Design review: a nanobody against ribosomal protein bS6

The surface covered by this nanobody was a face of the β-sheet of small ribosomal subunit protein bS6 from Candidatus Gottesmanbacteria, together with the adjoining loops. All structures and binding outcomes here are predictions, with no measurements behind them.

Target sequence: MDNLYEMMLIERPGVSESEEKKLLVRLEKLLEGNGKIVKTENLGKKALSYRIKKETEGKYWLLNLEIKPASVSEFSAKIKMEEDILRFLILRKKIKAASVKVEKKNTKEKENKKVSTKGRSQRSK

Starting nanobody: DVQLQASGGGSVQAGGSLRLSCVASQNIDDDTFLGWYRQVPGSQRERVALIFGGNPSYAGSVEGRFTISRDNAKNSIYLQMNNLKPEDSAVYYCRAVLGGDYWGQGTQVTVSS

The predicted pose of the binder on its target:
Amino acid sequence: MDNLYEMMLIERPGVSESEEKKLLVRLEKLLEGNGKIVKTENLGKKALSYRIKKETEGKYWLLNLEIKPASVSEFSAKIKMEEDILRFLILRKKIKAASVKVEKKNTKEKENKKVSTKGRSQRSK
Amino acid sequence: DVQLQASGGGSVQAGGSLRLSCVASQNIDDDTFLGWYRQVPGSQRERVALIFGGNPSYAGSVEGRFTISRDNAKNSIYLQMNNLKPEDSAVYYCRAVLGGDYWGQGTQVTVSS
């Protein structure tokens, strides 16, 4: 089962829009079969309070990811090889406790094998 | 082992202000990831504000009203919350990445209309 993660990313400031799109495509390809990028937020170019790889500015991104826990280390290792990424941090998001806990317990006992399905109209009013 | 001690919550009327504080048991510096998150019952914790690479950023719902800051000499992280609204009611958690990913115990903010 995929978990939700939040990824902060600082991109090199001189990356063009076309190269930036290629970078995002590469990140999606790194996740292929093991997760996906759910949401991206461009937080803009900002001055850095300390130098990173000789840069004094960076383009900030916040990504929401769904990724298999076992694949996080491999994804992180491949991101470290990206020249245009100055810094990144992948942090697990907490799962909803009240409503998700009830569903998780039921799913764990009975629906371990269910993947995605459009539910029948069980909630016919 | 790192401990984060959050404080400053309370009850306030809409339009009011509160300042949350979080003290870390280890030194923080300009390179430390710091954040404030909030959670209402039945929801996931959501990002409110963070500092990464020395720069603050905010959730859209609080931008212009909340300010995250830090005081490295006091190992402290702050969240100044102005013009509070009832939808800001939540438990607020500080977060710091200091060799590991650590959370404060939470502090309750309640905004009444």

Numbering is sequential along each chain and follows no antibody scheme. Replacements are always in the binder, and the residues they contact are the target's. At the start, binder F33 and F52 rested on a hydrophobic patch around target M8 and L89, with polar contacts to target Y50, Y60 and R87 alongside.

The first mutant was F52I/P56Q/R95Y. In CDR2, F52 had packed against target M8, I10, Y60, R87, F88 and L89, and P56 had grazed K46. R95 in CDR3 had lain on L91 and hydrogen-bonded to the R92 backbone. Put simply, the mutant was predicted to stick less tightly than the starting design. It had no reliable pose, though losing the broad ring of F52 is a plausible cause.

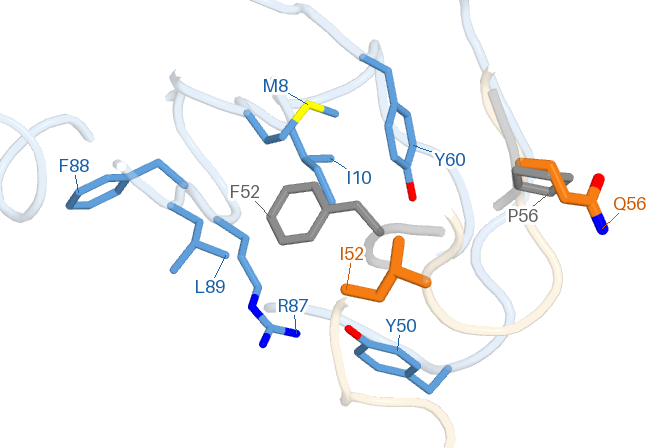
F52I/P56Q laid onto the earlier pose near target M8, I10, Y60 and L89, with old side chains gray, new ones orange and target residues blue. These views use one predicted model apiece and draw its polar contacts as dashes; the text goes by what most predictions agree on, which may be fewer bonds.

D31E/R95K/D101T made conservative or small changes. D31 in CDR1 had hydrogen-bonded to target Y50 and formed a salt bridge with R87, while R95 and D101 in CDR3 had touched L91. Against the starting design, this mutant lost on predicted affinity. Its placement was uncertain. Keeping the charges at 31 and 95 was not enough, perhaps because side-chain length and shape also mattered.

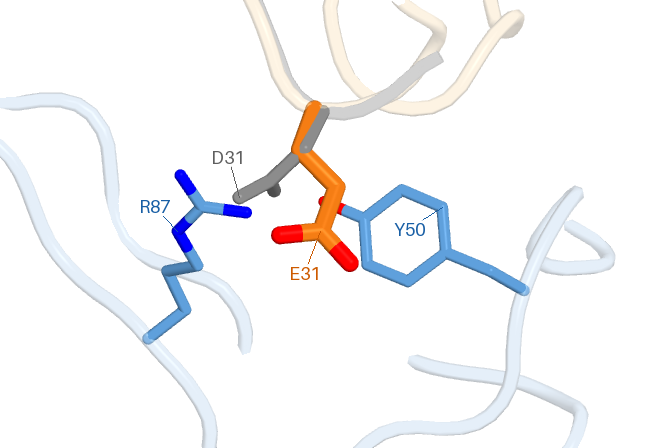
D31E laid onto the earlier pose beside target Y50 and R87.

V97I enlarged a CDR3 side chain that had packed on target L91. Built from the starting design, it was the weaker binder in the prediction. No dependable pose emerged, so the contacts could not explain the cost of so small a change.

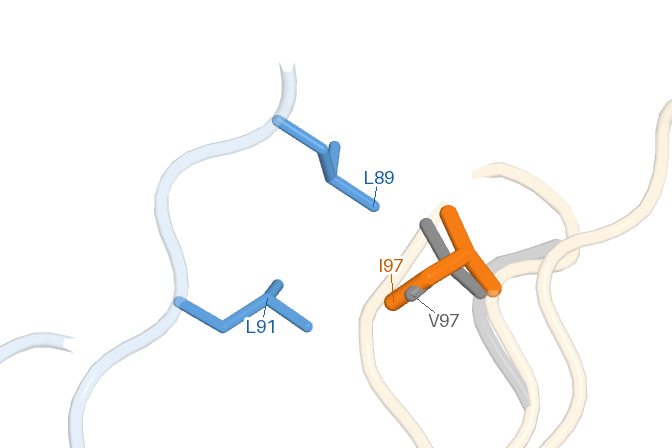
V97I laid onto the earlier pose beside target L89 and L91.

S57L replaced a CDR2 serine that had only brushed target L43. Relative to the starting design, it strengthened the predicted association, and it was carried forward. The leucine lightly touched L43 and K46, while framework Y37 lost its hydrogen bond to target E6 and framework R47 left target E41 and L62. A nonpolar side chain may suit this edge of the sheet, although such light contacts hardly explain the gain.

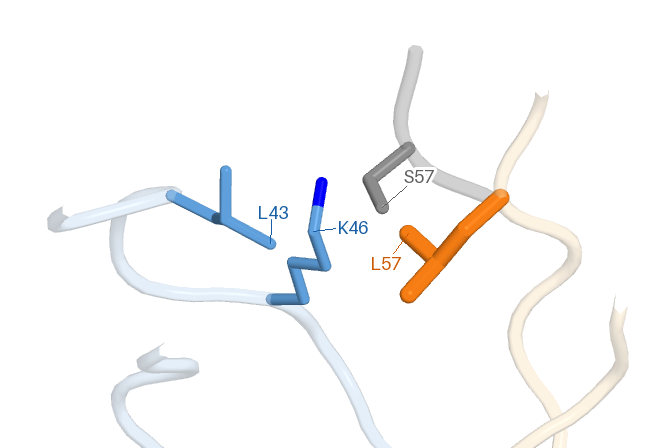
S57L beside target L43 and K46.

G53A/N55L/D101Y came next. The G53 backbone had hydrogen-bonded to target Y60, and N55, also in CDR2, had packed on K46 and Y60 and hydrogen-bonded to Y60 and the A47 backbone. D101 by now had no steady partner. Predicted binding went down from the best design so far. In a shifted pose, Y101 reached L91 and L55 kept the packing, but binder positions 52, 53 and 55 all lost their hydrogen bonds to Y60. Those bonds probably mattered more than added hydrophobic surface.

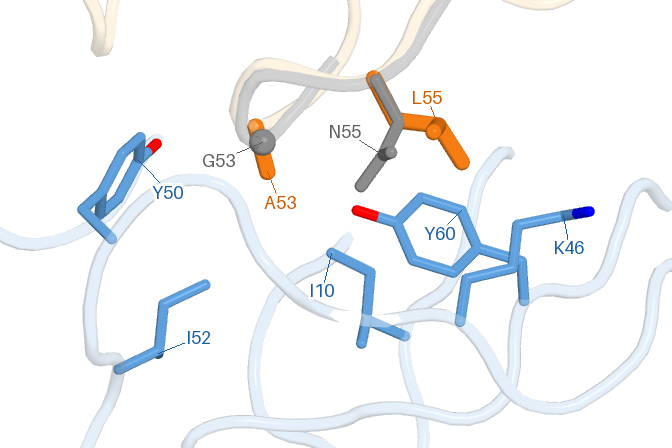
N55L/G53A near target K46, Y50 and Y60, with the old binder laid onto the new pose.

D31E/T32E/F52I altered D31, the partner of target Y50 and R87, along with T32, which had grazed R87, and F52 on the hydrophobic patch. In short, the mutant was expected to hold less tightly than the best design so far. The binder shifted, E31 lost steady contact, and E32 lay against R87 without a salt bridge. I52 of the binder kept M8, I10 and the backbone bond to Y60 but no longer reached R87, F88 or L89. Either the lost D31 bonds or the reduced coverage could account for the result.

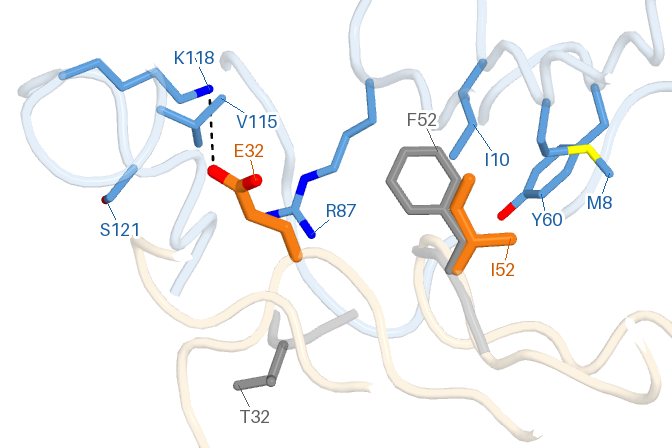
F52I/T32E near target M8, I10, Y60 and R87, with the old binder laid onto the new pose.

L57S/V97I/L98G restored the serine at 57, where leucine had brushed target L43 and K46, and changed two CDR3 residues. V97 had grazed L91, and L98 had no steady contact. Against the best design so far, the mutant lost heavily on predicted affinity. It could not be placed reliably. Undoing S57L probably contributed, and glycine may have loosened CDR3.

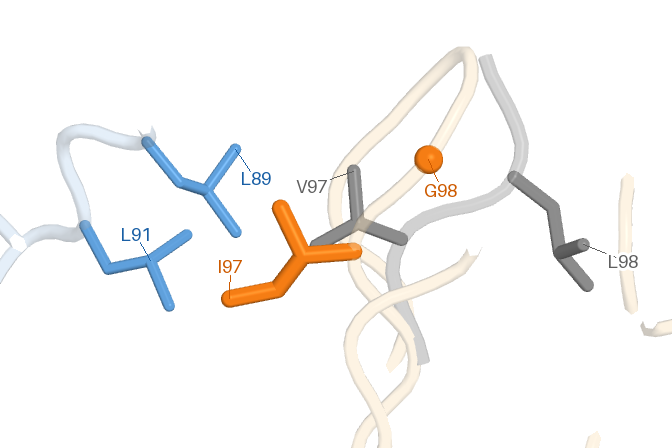
V97I/L98G laid onto the earlier pose beside target L89 and L91.

D30E/F52P/N55F replaced D30 in CDR1, which had rested on target Y50, and both F52 and N55, which had hydrogen-bonded to Y60. Built from the best design so far, it was computed to be a much weaker binder. No pose was trustworthy. Proline lacks both the aromatic ring and a backbone NH, and phenylalanine lacks asparagine's amide, so CDR2 probably lost much of its hold.

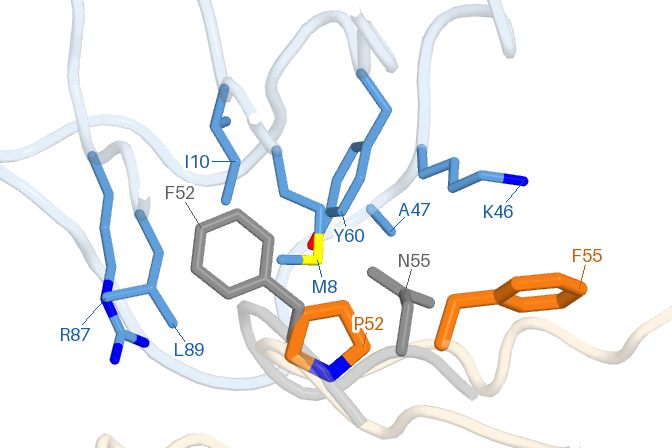
F52P/N55F laid onto the earlier pose near target M8, K46, A47 and Y60.

T32V/V97I/G99E changed residues with little contact: T32 had grazed target R87, V97 had grazed L91, and G99 in CDR3 had no steady partner. Relative to the best design so far, it greatly strengthened the predicted association, and all three replacements were kept. V32 and E99 made no steady contact, and I97 still only grazed L91. The pose shifted, however, forming backbone-to-backbone hydrogen bonds from binder R45 to target I95 and from binder G53 to target S49, while binder Y37 packed on I95. This new seating may have outweighed the loss of the D31–R87 salt bridge and of F33's contact with M8. No single replacement can be credited, and V97I had fared worse alone in the starting design.

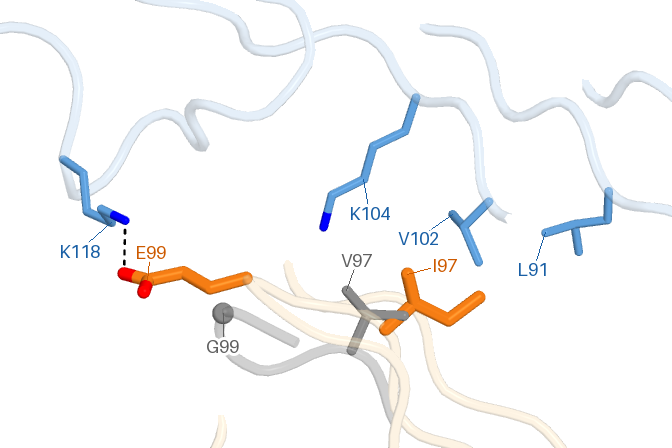
V97I/G99E near target L91, V102, K104 and K118, with the old binder laid onto the new pose.

D30I/L98W/D101M put hydrophobic replacements at D30, which had packed on target Y50, and at L98 and D101, which had no steady partners. Predicted binding fell below that of the best design so far. The pose moved, I30 still touched Y50, W98 made a backbone hydrogen bond with Q122, and M101 found no partner. The contacts do not explain the drop, though removing acids may be unfavorable near a target tail rich in lysine and arginine.

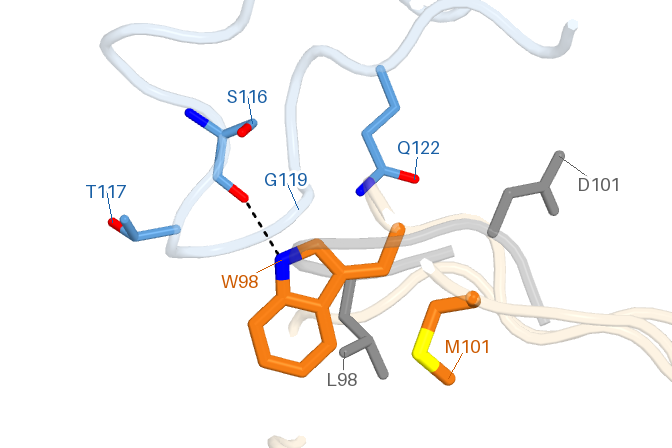
D101M/L98W near target S116, T117 and Q122, with the old binder laid onto the new pose.

In D31V/G53N/E99D, the outgoing D31 had touched target Y50 and R87, G53 had made backbone bonds to S49 and Y60, and E99 had been free. Put plainly, the mutant was predicted to stick far less tightly than the best design so far. N53 packed on I10 and Y50 and hydrogen-bonded to S49, Y50 and R87, but V31 and D99 had no steady contacts. The binder moved, and framework Y37 and Q44 left target I95 and K94. A side chain at 53 may have displaced the binder despite making bonds of its own.

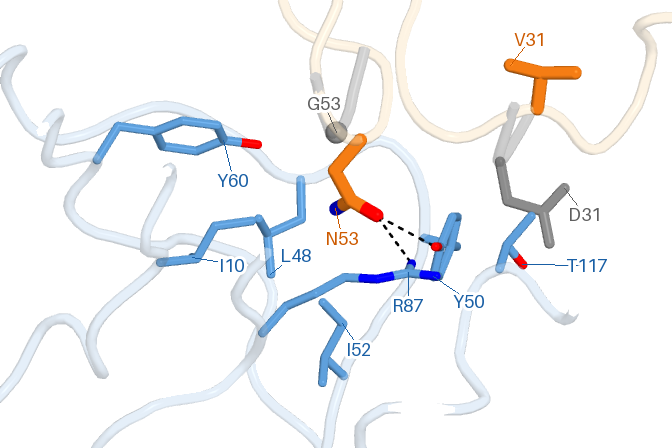
G53N/D31V near target I10, Y50, Y60 and R87.

D29G/L50W/L57W changed the uncontacted D29 in CDR1 and two CDR2 leucines. L50 had packed on target M8, and L57 now lay on M8 and Y60. Against the best design so far, the mutant lost badly on predicted affinity. Its position was unresolved, but two tryptophans may have been too bulky for the space over M8.

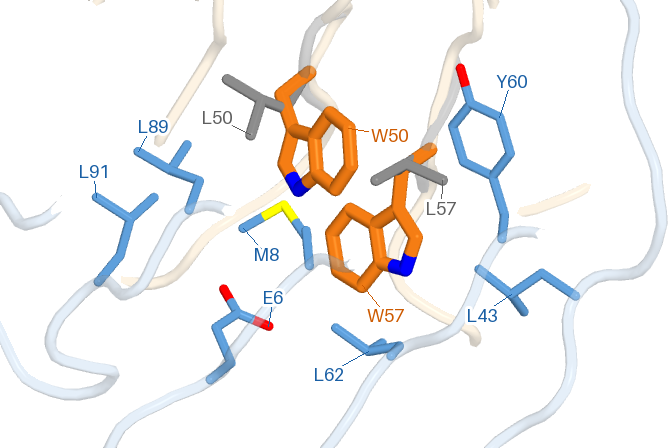
L57W/L50W laid onto the earlier pose near target M8, L43, Y60 and L62.

D29H/F52I/D101T replaced two aspartates without steady partners, along with F52, which had spanned target M8 to I10, Y60 and R87 to L89. Made from the best design so far, it was a much weaker binder by prediction. There was no reliable pose. The smaller side chain at 52 and the loss of negative charge were both possible causes.

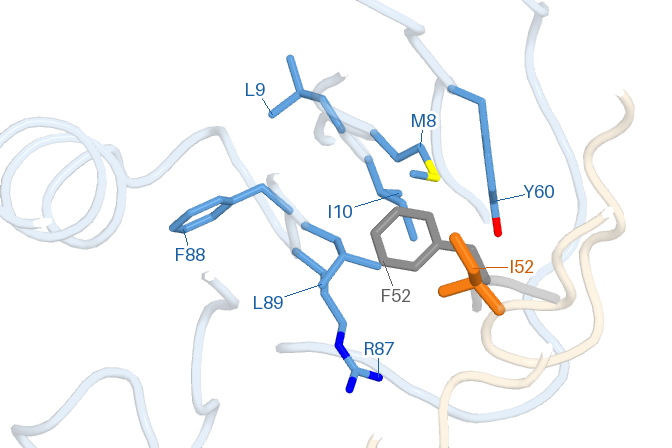
F52I laid onto the earlier pose near target M8, I10, Y60 and L89.

L50F/N55R/L98F replaced L50 on target M8, N55 against K46, A47 and Y60, and the uncontacted L98. Relative to the best design so far, it greatly weakened the modelled association. F50 stayed on M8 and F98 found no partner. R55 lost asparagine's hydrogen bonds and brought a positive charge close to K46, and in the shifted pose binder Y37 and Q44 left target I95. Repulsion probably compounded the missing bonds.

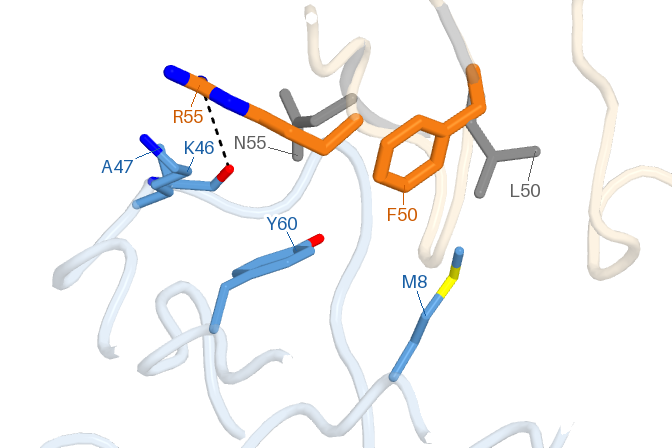
N55R/L50F near target M8, K46, A47 and Y60, with the old binder laid onto the new pose.

L98D/G100D/Y102R placed charges at three CDR3 positions that had no steady target contact. Predicted binding went up over the best design so far, and all three replacements were carried forward. D98 only brushed target S116 and R123, and D100 and R102 had no steady partners. In the shifted pose, however, binder E99 formed a salt bridge with R120 and binder D101 lay against K113 and K114. D31 regained its hydrogen bond to Y50 and salt bridge with R87, and F33 returned to M8 as L50 and F52 left it. A more acidic CDR3 may have attracted the basic tail, though the replacements were not separated.

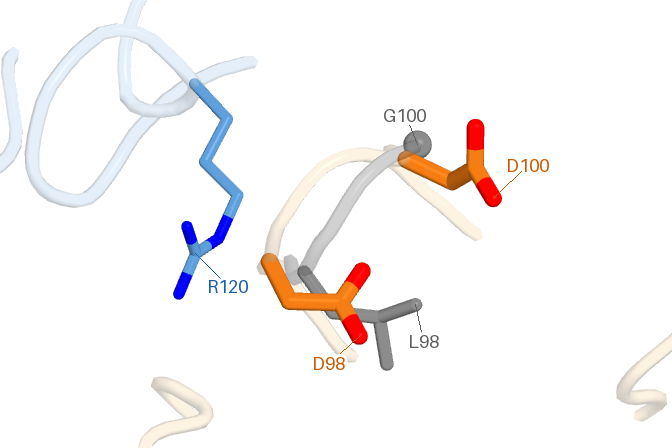
L98D/G100D near target R120, with the old binder laid onto the new pose.

R95Y/E99D/D101Q changed the CDR3 residues now facing that tail. R95 had grazed target L91, I95, E111 and N112, E99 had paired with R120, and D101 had packed on K113 and K114. Simply put, the mutant was predicted to hold far less tightly than the best design so far. The pose moved, Y95 only grazed L91, and D99 and Q101 lost steady contact. A shorter acid at 99 and a neutral residue at 101 probably let the tail go.

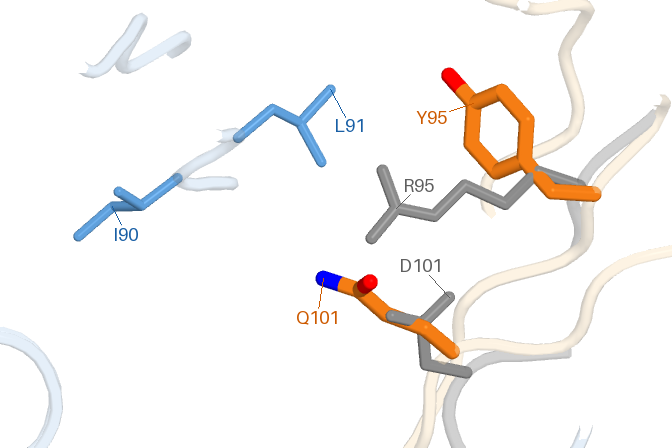
D101Q/R95Y near target I90 and L91, with the old binder laid onto the new pose.

D31F/F33L/I97V replaced D31 at target Y50 and R87, F33 in CDR1 on M8, F88 and L89, and I97 on L89 and L91. Against the best design so far, it lost by a wide margin on predicted affinity. F31 made no steady contact, L33 no longer reached F88, and V97 no longer reached L89. Binder G53 also lost its backbone-to-backbone bond with target S49. Lost polar bonds and thinner packing probably both counted.

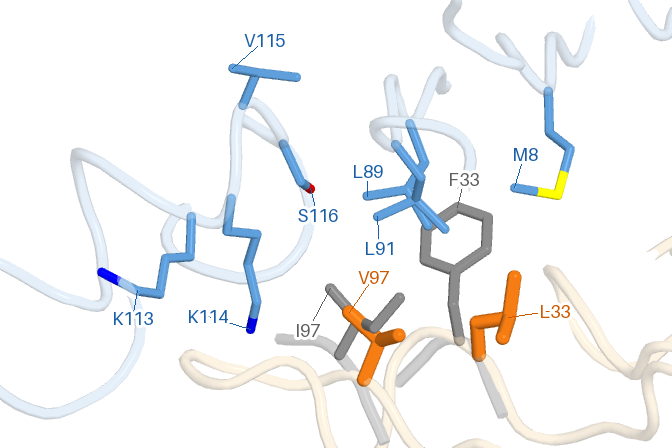
F33L/I97V near target M8, L89 and L91.

N55F, on its own, replaced the asparagine that had packed on target K46 and Y60 and hydrogen-bonded to A47 and Y60. Built from the best design so far, it was the weaker predicted binder. F55 kept the packing but neither hydrogen bond, and as the pose shifted, binder D31 lost its hydrogen bond to Y50 and salt bridge with R87. This isolated replacement suggests that the amide helped hold the binder in register, consistent with the leucine and arginine mutants.

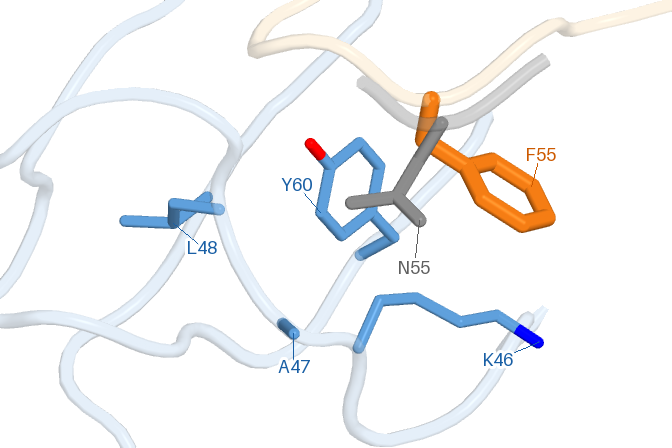
N55F beside target K46, A47, L48 and Y60.

The best design overall carried T32V/S57L/V97I/L98D/G99E/G100D/Y102R. It was predicted to bind far better than the start, with a confidently modelled interface.

Final sequence: DVQLQASGGGSVQAGGSLRLSCVASQNIDDDVFLGWYRQVPGSQRERVALIFGGNPLYAGSVEGRFTISRDNAKNSIYLQMNNLKPEDSAVYYCRAIDEDDRWGQGTQVTVSS

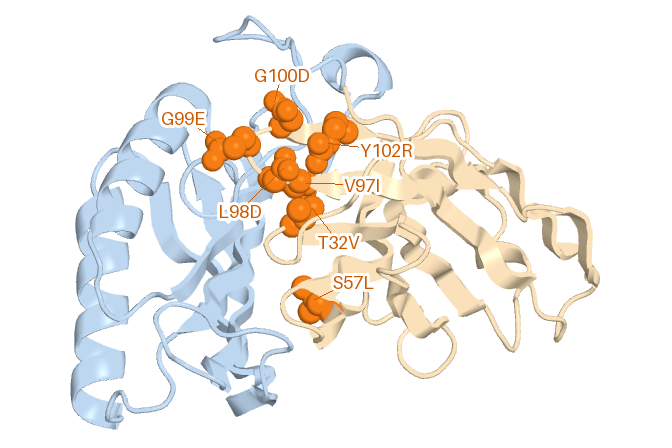
The final complex, with the target pale blue, the binder pale orange and side chains that differ from the start as orange spheres.

The predictions favored a binder that covers the target's hydrophobic patch at M8, I10, L89 and L91 with phenylalanines at 33 and 52, supported by isoleucine at 97 in the later designs and by leucine at 57 on target L62. At the rim, they favored asparagine at 55 for target A47 and Y60, glycine at 53 against the S49 backbone, and aspartate at 31 for Y50 and R87. Framework Y37, Q44, R45 and W103 held the stretch around target I95, and an acidic CDR3, including E99 and D101, suited the basic tail.

The predictions disfavored hydrophobic or positive side chains at 55, and mutants that shrank F52, replaced D31 or G53, enlarged L50 or removed CDR3 acids. Only positions 55, 57 and 97 were tested singly, and isoleucine at 97 lost when tried alone, so the remaining preferences are inferences from combined replacements.